# Mutating a nanobody against a PIN-domain protein

The target is a predicted nucleic acid-binding protein from Bacteroidota that contains a PIN domain.

Target sequence: MNDNVFLDTNILVYSYSFTEKDKQKIARKLIAESNSYISTQVIQELLNTLTKKFGINWDNAKNAARESLQNNSLFVNNEKTIIKACEIAQKYRYSFYDSLIISAAISCNCVMLCSEDLQHGQIIEGKLKIINPFF

Starting nanobody, numbered sequentially along the chain: QVQLVESGGGLVQAGGSLRLSCAASGSIFSTATMGWYRQAPGKQRELVAAINSVGRTKYADSVKGRFTISRDNAKNTVYLQMNSLKPGDTAVYYCNLFLPLPLKVFDYWGQGTQVTVSS

Predicted complex (target, then binder):
């Protein structure tokens, strides 16, 4: 049985980066070789980053989102993940939206959440480890 | 299966030093990221220091400048040199071996060693 891993939005953003080639290679390898999960929130954040930060038009942004959905398993956030995120934010003192990423990873039974921006090595509920894959 | 055995814990006065050791069995030590975590009563387990397979290190802010992680791949051993110890460093310290392979994440833990810093 393969272990599930969850990818935060910045991993997907790096997979499209032409300027961070070492991080792009690591991100693309994670996507290609792991049993990788993303959530509806990750897709929303990817689209916002590509269009607002990088000025990519909607056709190209949609194509990136479709590619990400083809290459990763999708978790659709629901009311249970939203409420769980409140509990995570209270206990671990992350922002709500970071806690919602973590909540989705737990809902997917992931053993690892890959993120550059979250606290490397932190263990959530004794079962999810947050890892900076570029470390 | 990997086994991790910590040693070097004990009682020490504030301002003192201790060196923790963790010996690992098996063949995957040299490719793994090694770490030291700690857990005080009533608190969550937290990362203290990590060292990856090429020797790069990461430290918790609370221990930077006082603690040094190192590894000896020939001996399959990771060390934590703890200087300028404070009562707040009192905890059980756990050795961790972490190796995320593409379809299997290995995450092994030692039994822990108690460090007590008296004021």
């Amino acid at each position: 049985m393969n272990d599930n891993v969850f990818l935060d939005t910045n991993i997907l953003v790096y997979s499209y980066s032409f300027t961070e080639k070492d991080k792009q290679k690591i991100a693309r390898k994670l996507i290609a070789e792991s049993n990788s999960y993303i959530s509806t929130q990750v897709i929303q954040e990817l689209l916002n980053t590509l269009t607002k930060k990088f000025g990519i038009n909607w056709d190209n942004a949609k194509n990136a989102a479709r590619e990400s959905l083809q290459n990763n398993s999708l978790f659709v956030n629901n009311e249970k993940t939203i409420i769980k995120a409140c509990e995570i934010a209270q206990k671990y003192r992350y922002s709500f939206y970071d806690s919602l990423i973590i909540s989705a990873a737990i809902s997917c039974n992931c053993v690892m959440l890959c993120s550059e921006d979250l606290q490397h090595g932190q263990i959530i509920e004794g079962k999810l480890k947050i890892i900076n894959p570029f470390f | 299966q990997v086994q991790l055995v910590e040693s070097g814990g004990g009682l020490v006065q504030a301002g003192g030093s201790l060196r923790l050791s963790c010996a690992a069995s098996g063949s995957i030590f040299s490719t793994a990221t090694m770490g030291w975590y700690r857990q005080a009563p009533g608190k969550q387990r937290e990362l203290v220091a990590a060292i990856n397979s090429v020797g790069r290190t990461k430290y918790a802010d609370s221990v930077k400048g006082r603690f040094t992680i190192s590894r000896d791949n020939a001996k399959n051993t990771v060390y934590l040199q703890m200087n300028s110890l404070k009562p707040g460093d009192t905890a059980v310290y756990y050795c961790n071996l972490f190796l995320p392979l593409p379809l299997k994440v290995f995450d092994y833990w030692g039994q822990g060693t108690q460090v007590t810093v008296s004021s």

All structures and binding effects described here were computed, not measured.

## The binder's loops at the target's termini

The first step was L103G, in CDR3, and the variant's predicted engagement with the target faded. Leucine had rested against target loop residues N2 and S34, while its backbone hydrogen-bonded to that of target D3. Glycine kept the hydrogen bond but lost the packing, suggesting that the side chain mattered too.

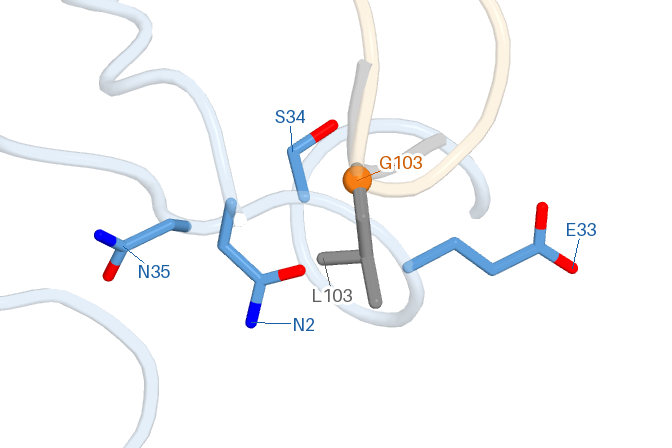
L103G near target N2, E33, S34 and N35, with the old side chain in gray, the new one in orange and target residues in blue. These views use one predicted model apiece and draw its polar contacts as dashes; the text counts only contacts that most of the models share.

Next came N52E, in CDR2, predicted to bind far more weakly than the best design so far, still the starting sequence. Asparagine had lain against F135, the target's last residue. With glutamate, the model could not place the binder reliably. A longer, charged side chain may be a poor neighbor for that aromatic ring.

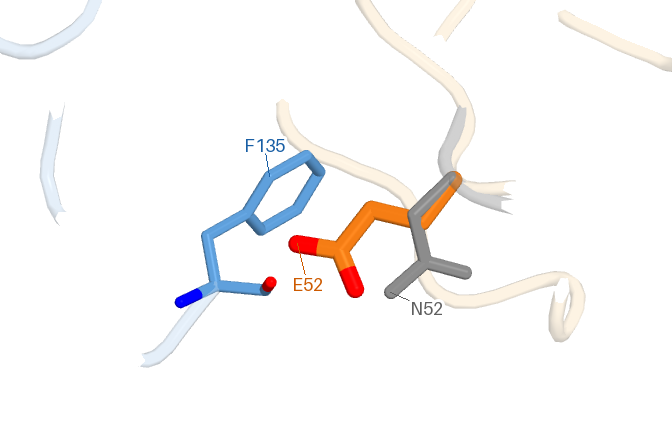
N52E beside target F135, with the variant overlaid on the earlier design's pose.

The predicted effect of R56W, also in CDR2, was a large drop in engagement. Arginine had only grazed target F135, yet the tryptophan variant had no dependable binding geometry. So light a contact does not explain the loss, though a rigid, bulky ring may be hard to accommodate here.

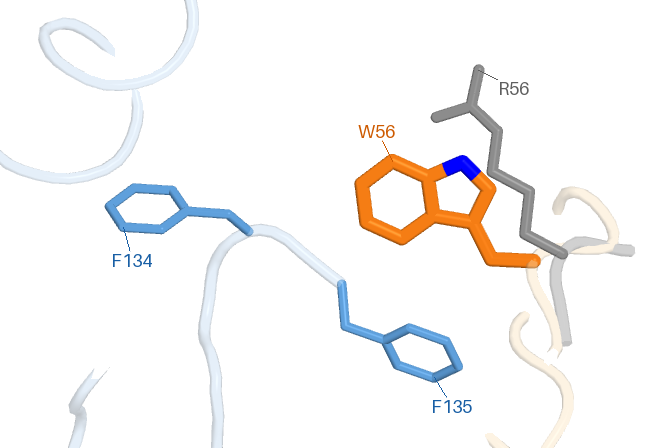
R56W near target F134 and F135, with the variant overlaid on the earlier design's pose.

For L103G combined with its neighbor K104R, the model expected binding to fall. Lysine had brushed target D3, whereas arginine lay against target M1. Glycine again kept only its backbone hydrogen bond, and the new contact apparently did not make up for the missing leucine.

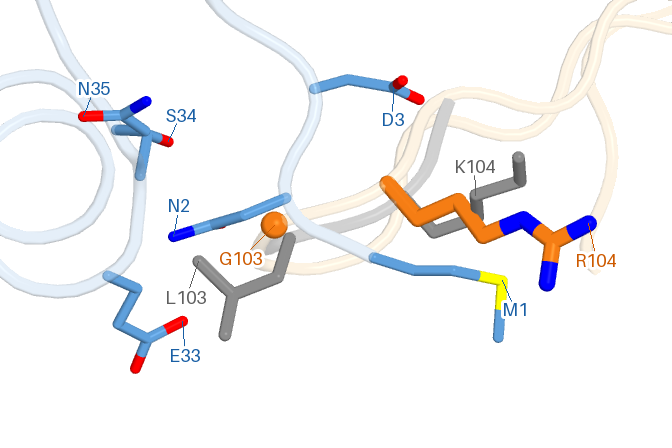
L103G and K104R with target M1, N2, D3, E33, S34 and N35.

The variant pairing R56Y with L103I was expected to bind much less tightly than the best design so far. Its placement was too uncertain to tell what replaced arginine's light touch on target F135 or leucine's contacts with target N2, D3 and S34. An aromatic at binder position 56 echoed R56W, but isoleucine's branching near the backbone could also have interfered.

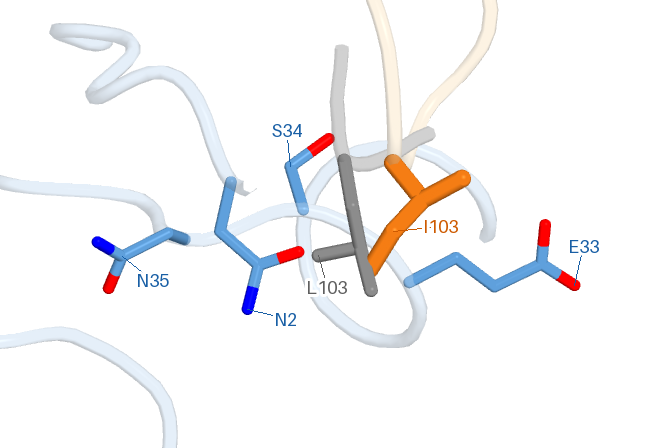
L103I, one of this step's mutations, near target N2, E33, S34 and N35.

## Target K129 and the flanking contacts

The next step, N96H in CDR3, sharply lowered predicted affinity. Asparagine had hydrogen-bonded to K129, on a target strand, and the histidine variant settled into no trustworthy pose. A small amide can accept a hydrogen bond from lysine in a space where a ring may not fit.

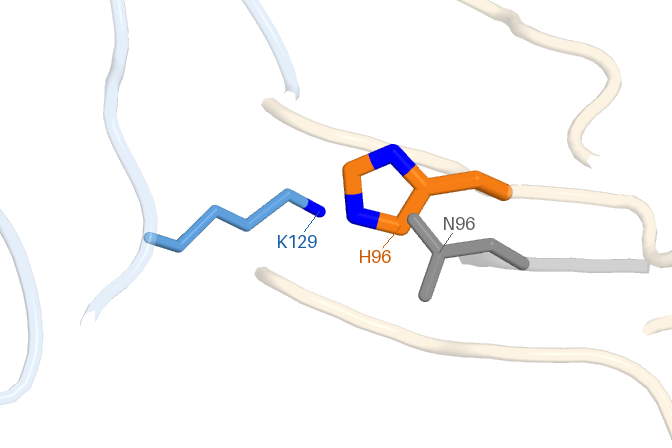
N96H beside target K129.

With T57I, in CDR2, modelled engagement weakened. Threonine and isoleucine both made only glancing contact with target F135, so the contacts leave this decline unexplained.

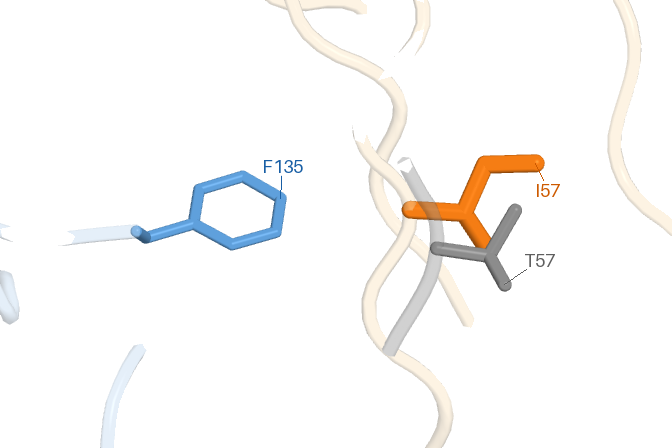
T57I near target F135.

L103E came out far weaker in prediction than the best design so far. Like glycine, glutamate preserved the backbone hydrogen bond to target D3 and gave up the packing against target N2 and S34. It also brought negative charge near the target's acidic D3 and E33, which may explain why it fared worse than glycine.

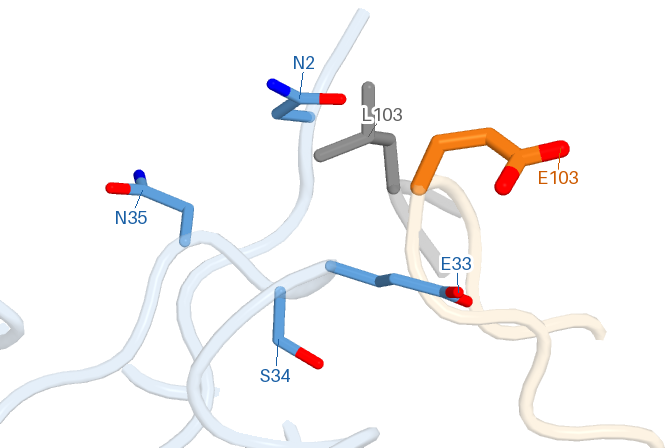
L103E among target N2, E33, S34 and N35.

## Around target H120 and F135

The predicted effect of K58L, in CDR2, was a large improvement, and this variant became the best design so far. Lysine and leucine both lay against target H120 and F135. With the partners unchanged, the gain probably came from chemistry: leucine can cover the rings with a nonpolar surface without pulling a charged group away from water.

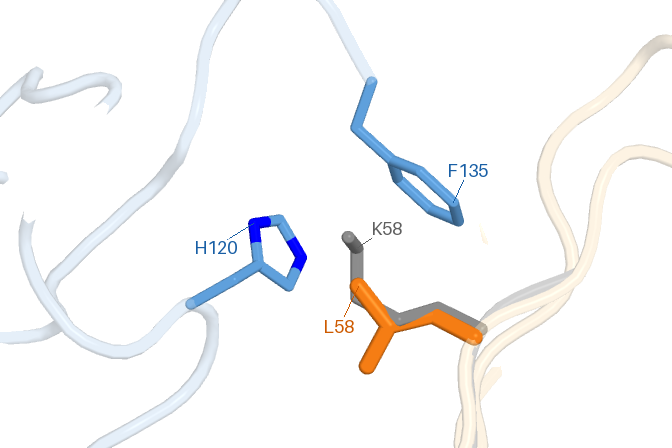
K58L beside target H120 and F135.

For T33E, in CDR1, the model expected binding to rise, and the mutation was kept alongside K58L. Threonine had scarcely reached target F135. The longer glutamate packed against it and hydrogen-bonded to target H120. Unlike position 103, this site seems to offer a carboxylate a suitable partner.

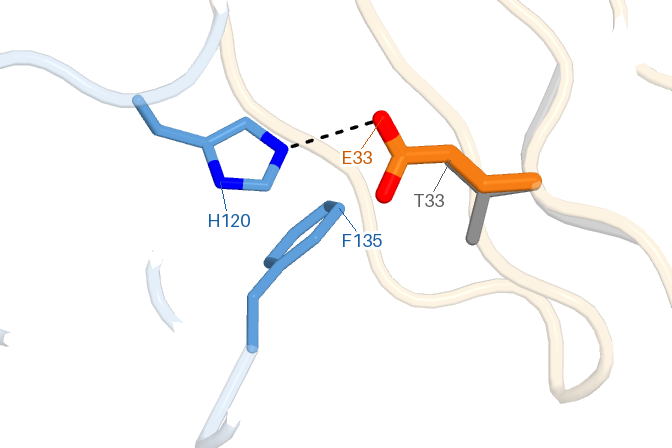
The binder's T33E beside target H120 and F135.

A variant adding R56L and D107Q was expected to bind less tightly, and was set aside. In the best design so far, binder R56 now hydrogen-bonded to the backbone of target F134 and packed against target F135. Leucine, which has no side-chain donor, kept only a faint touch on F135.

In CDR3, glutamine reduced the salt bridge between binder D107 and target K129 to a hydrogen bond, although framework residue Y37 gained its own hydrogen bond to that lysine. Either mutation, or both, could account for the decline.

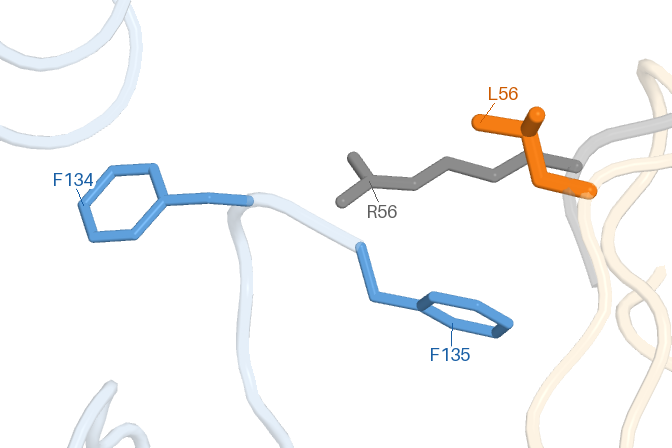
R56L, one of this step's mutations, near target F134 and F135.

## Target S34, the nearby strands and F135

P102R, in CDR3, left predicted affinity about unchanged and was not adopted at this step. Proline had rested on the target's helical E33. Arginine only skimmed target E33 and S34, forming no salt bridge despite the nearby acid. Meanwhile, binder L103 gained packing against target N35, and binder V105 against target D3, perhaps offsetting the lost contact.

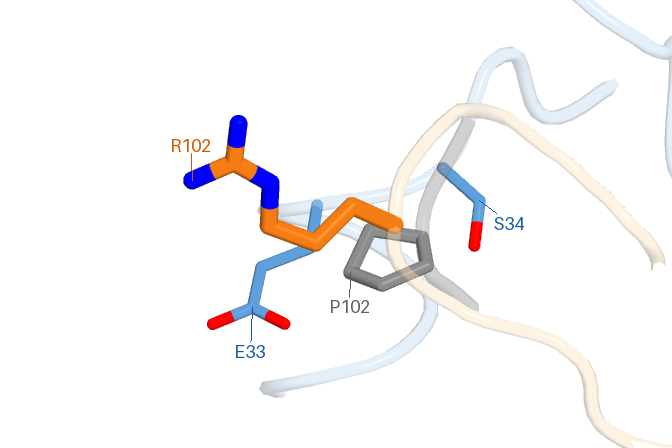
P102R near target E33 and S34.

With P100Y and P102R together, predicted engagement intensified, and both joined the best design so far. Proline at position 100 had contacted target M112. Tyrosine spanned target strand residues V5 and M112 and hydrogen-bonded to target S34, a natural use of a ring tipped with a hydroxyl. Binder R102 made no lasting contact.

The extra packing by binder L103 and V105 reappeared, and binder N52 gained a hydrogen bond to the backbone of target F135. Because P102R alone had been neutral, tyrosine was the likely source of the gain, although it was never tried without the arginine.

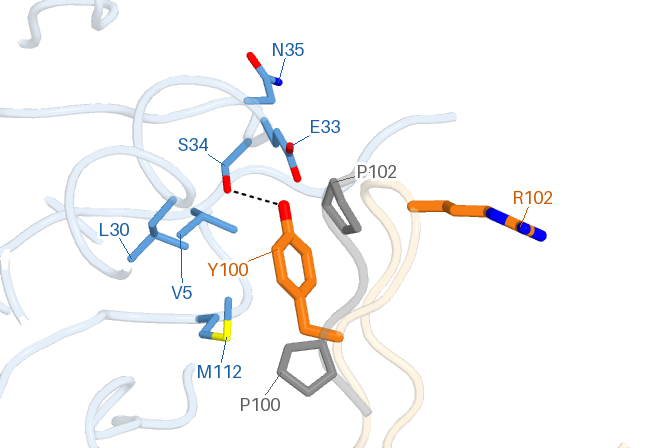
P100Y and P102R with target V5, L30, E33, S34, N35 and M112.

F98N with L103D, both in CDR3, was predicted to be far weaker than the best design so far. Phenylalanine had packed against target M112, K129 and I131, while the smaller, polar asparagine hardly reached the latter two. Aspartate retained the backbone bond to target D3 and both touched and hydrogen-bonded to target N2, but lost target S34 and N35. Reduced nonpolar coverage and another acid at position 103 were both plausible causes, which this step could not separate.

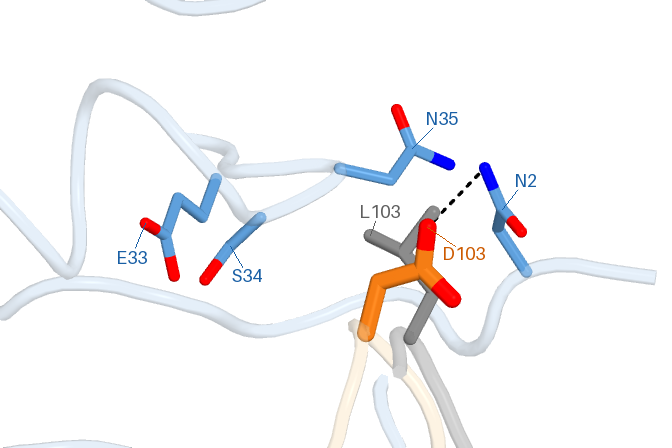
L103D, one of this step's mutations, among target N2, E33, S34 and N35.

T57I was then tried on the updated design, where its predicted engagement was comparable to that of the best design so far, and it was not kept. Either side chain again just brushed target F135, and binder L103 lost its contact with target N35. The contacts do not show why the earlier penalty disappeared, but a mutation's effect can depend on the surrounding sequence.

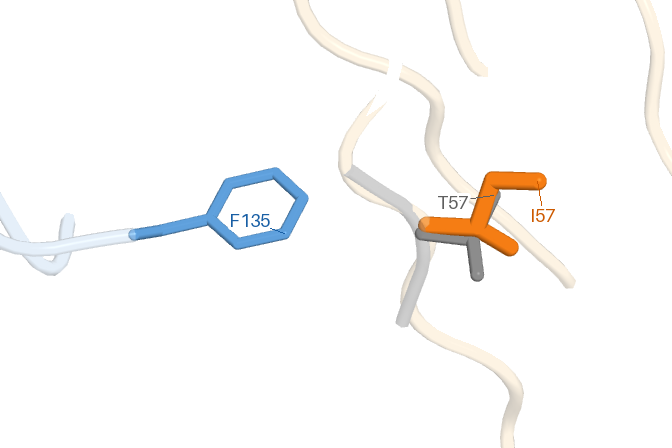
T57I near target F135 in the updated design.

## What the target wants from a binder

The best design overall carried T33E, K58L, P100Y and P102R. It had a confidently modelled interface and was predicted to bind far better than the starting nanobody.

Final sequence: QVQLVESGGGLVQAGGSLRLSCAASGSIFSTAEMGWYRQAPGKQRELVAAINSVGRTLYADSVKGRFTISRDNAKNTVYLQMNSLKPGDTAVYYCNLFLYLRLKVFDYWGQGTQVTVSS

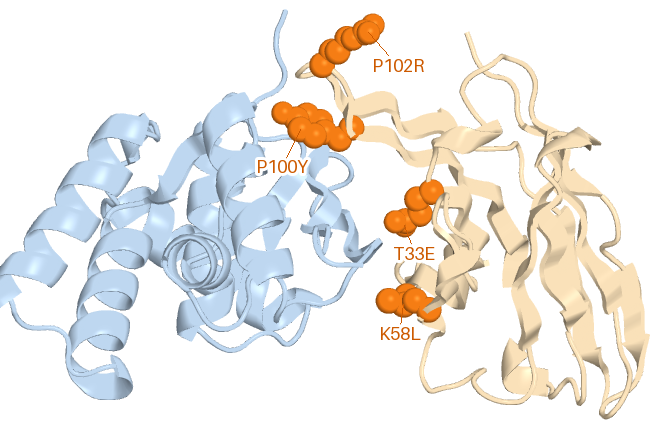
The final complex, with the target in pale blue, the binder in pale orange and side chains that differ from the start as orange spheres.

Around target H120 and F135, the predictions favor a nonpolar leucine at binder position 58, a glutamate at 33 that can hydrogen-bond to the histidine, and a compact asparagine at 52. Arginine remained the preferred residue at 56.

Along the target's strands, they favor tyrosine at binder position 100, tested only with R102, to cover target V5 and M112 and reach S34. They support keeping asparagine at 96 for target K129, and probably the aromatic F98 and acidic D107, which were changed only in pairs. Near the target's N-terminus, they favor leucine at 103, which supplied packing on top of a backbone hydrogen bond. Binder framework residues Y37, Q44, L47 and W109 also contacted the target, but were never varied.

The predictions argue against glycine or acids at binder position 103, glutamate at 52, histidine at 96 and bulky aromatics at 56. Isoleucine at 57 and arginine at 102 offered no predicted benefit on their own.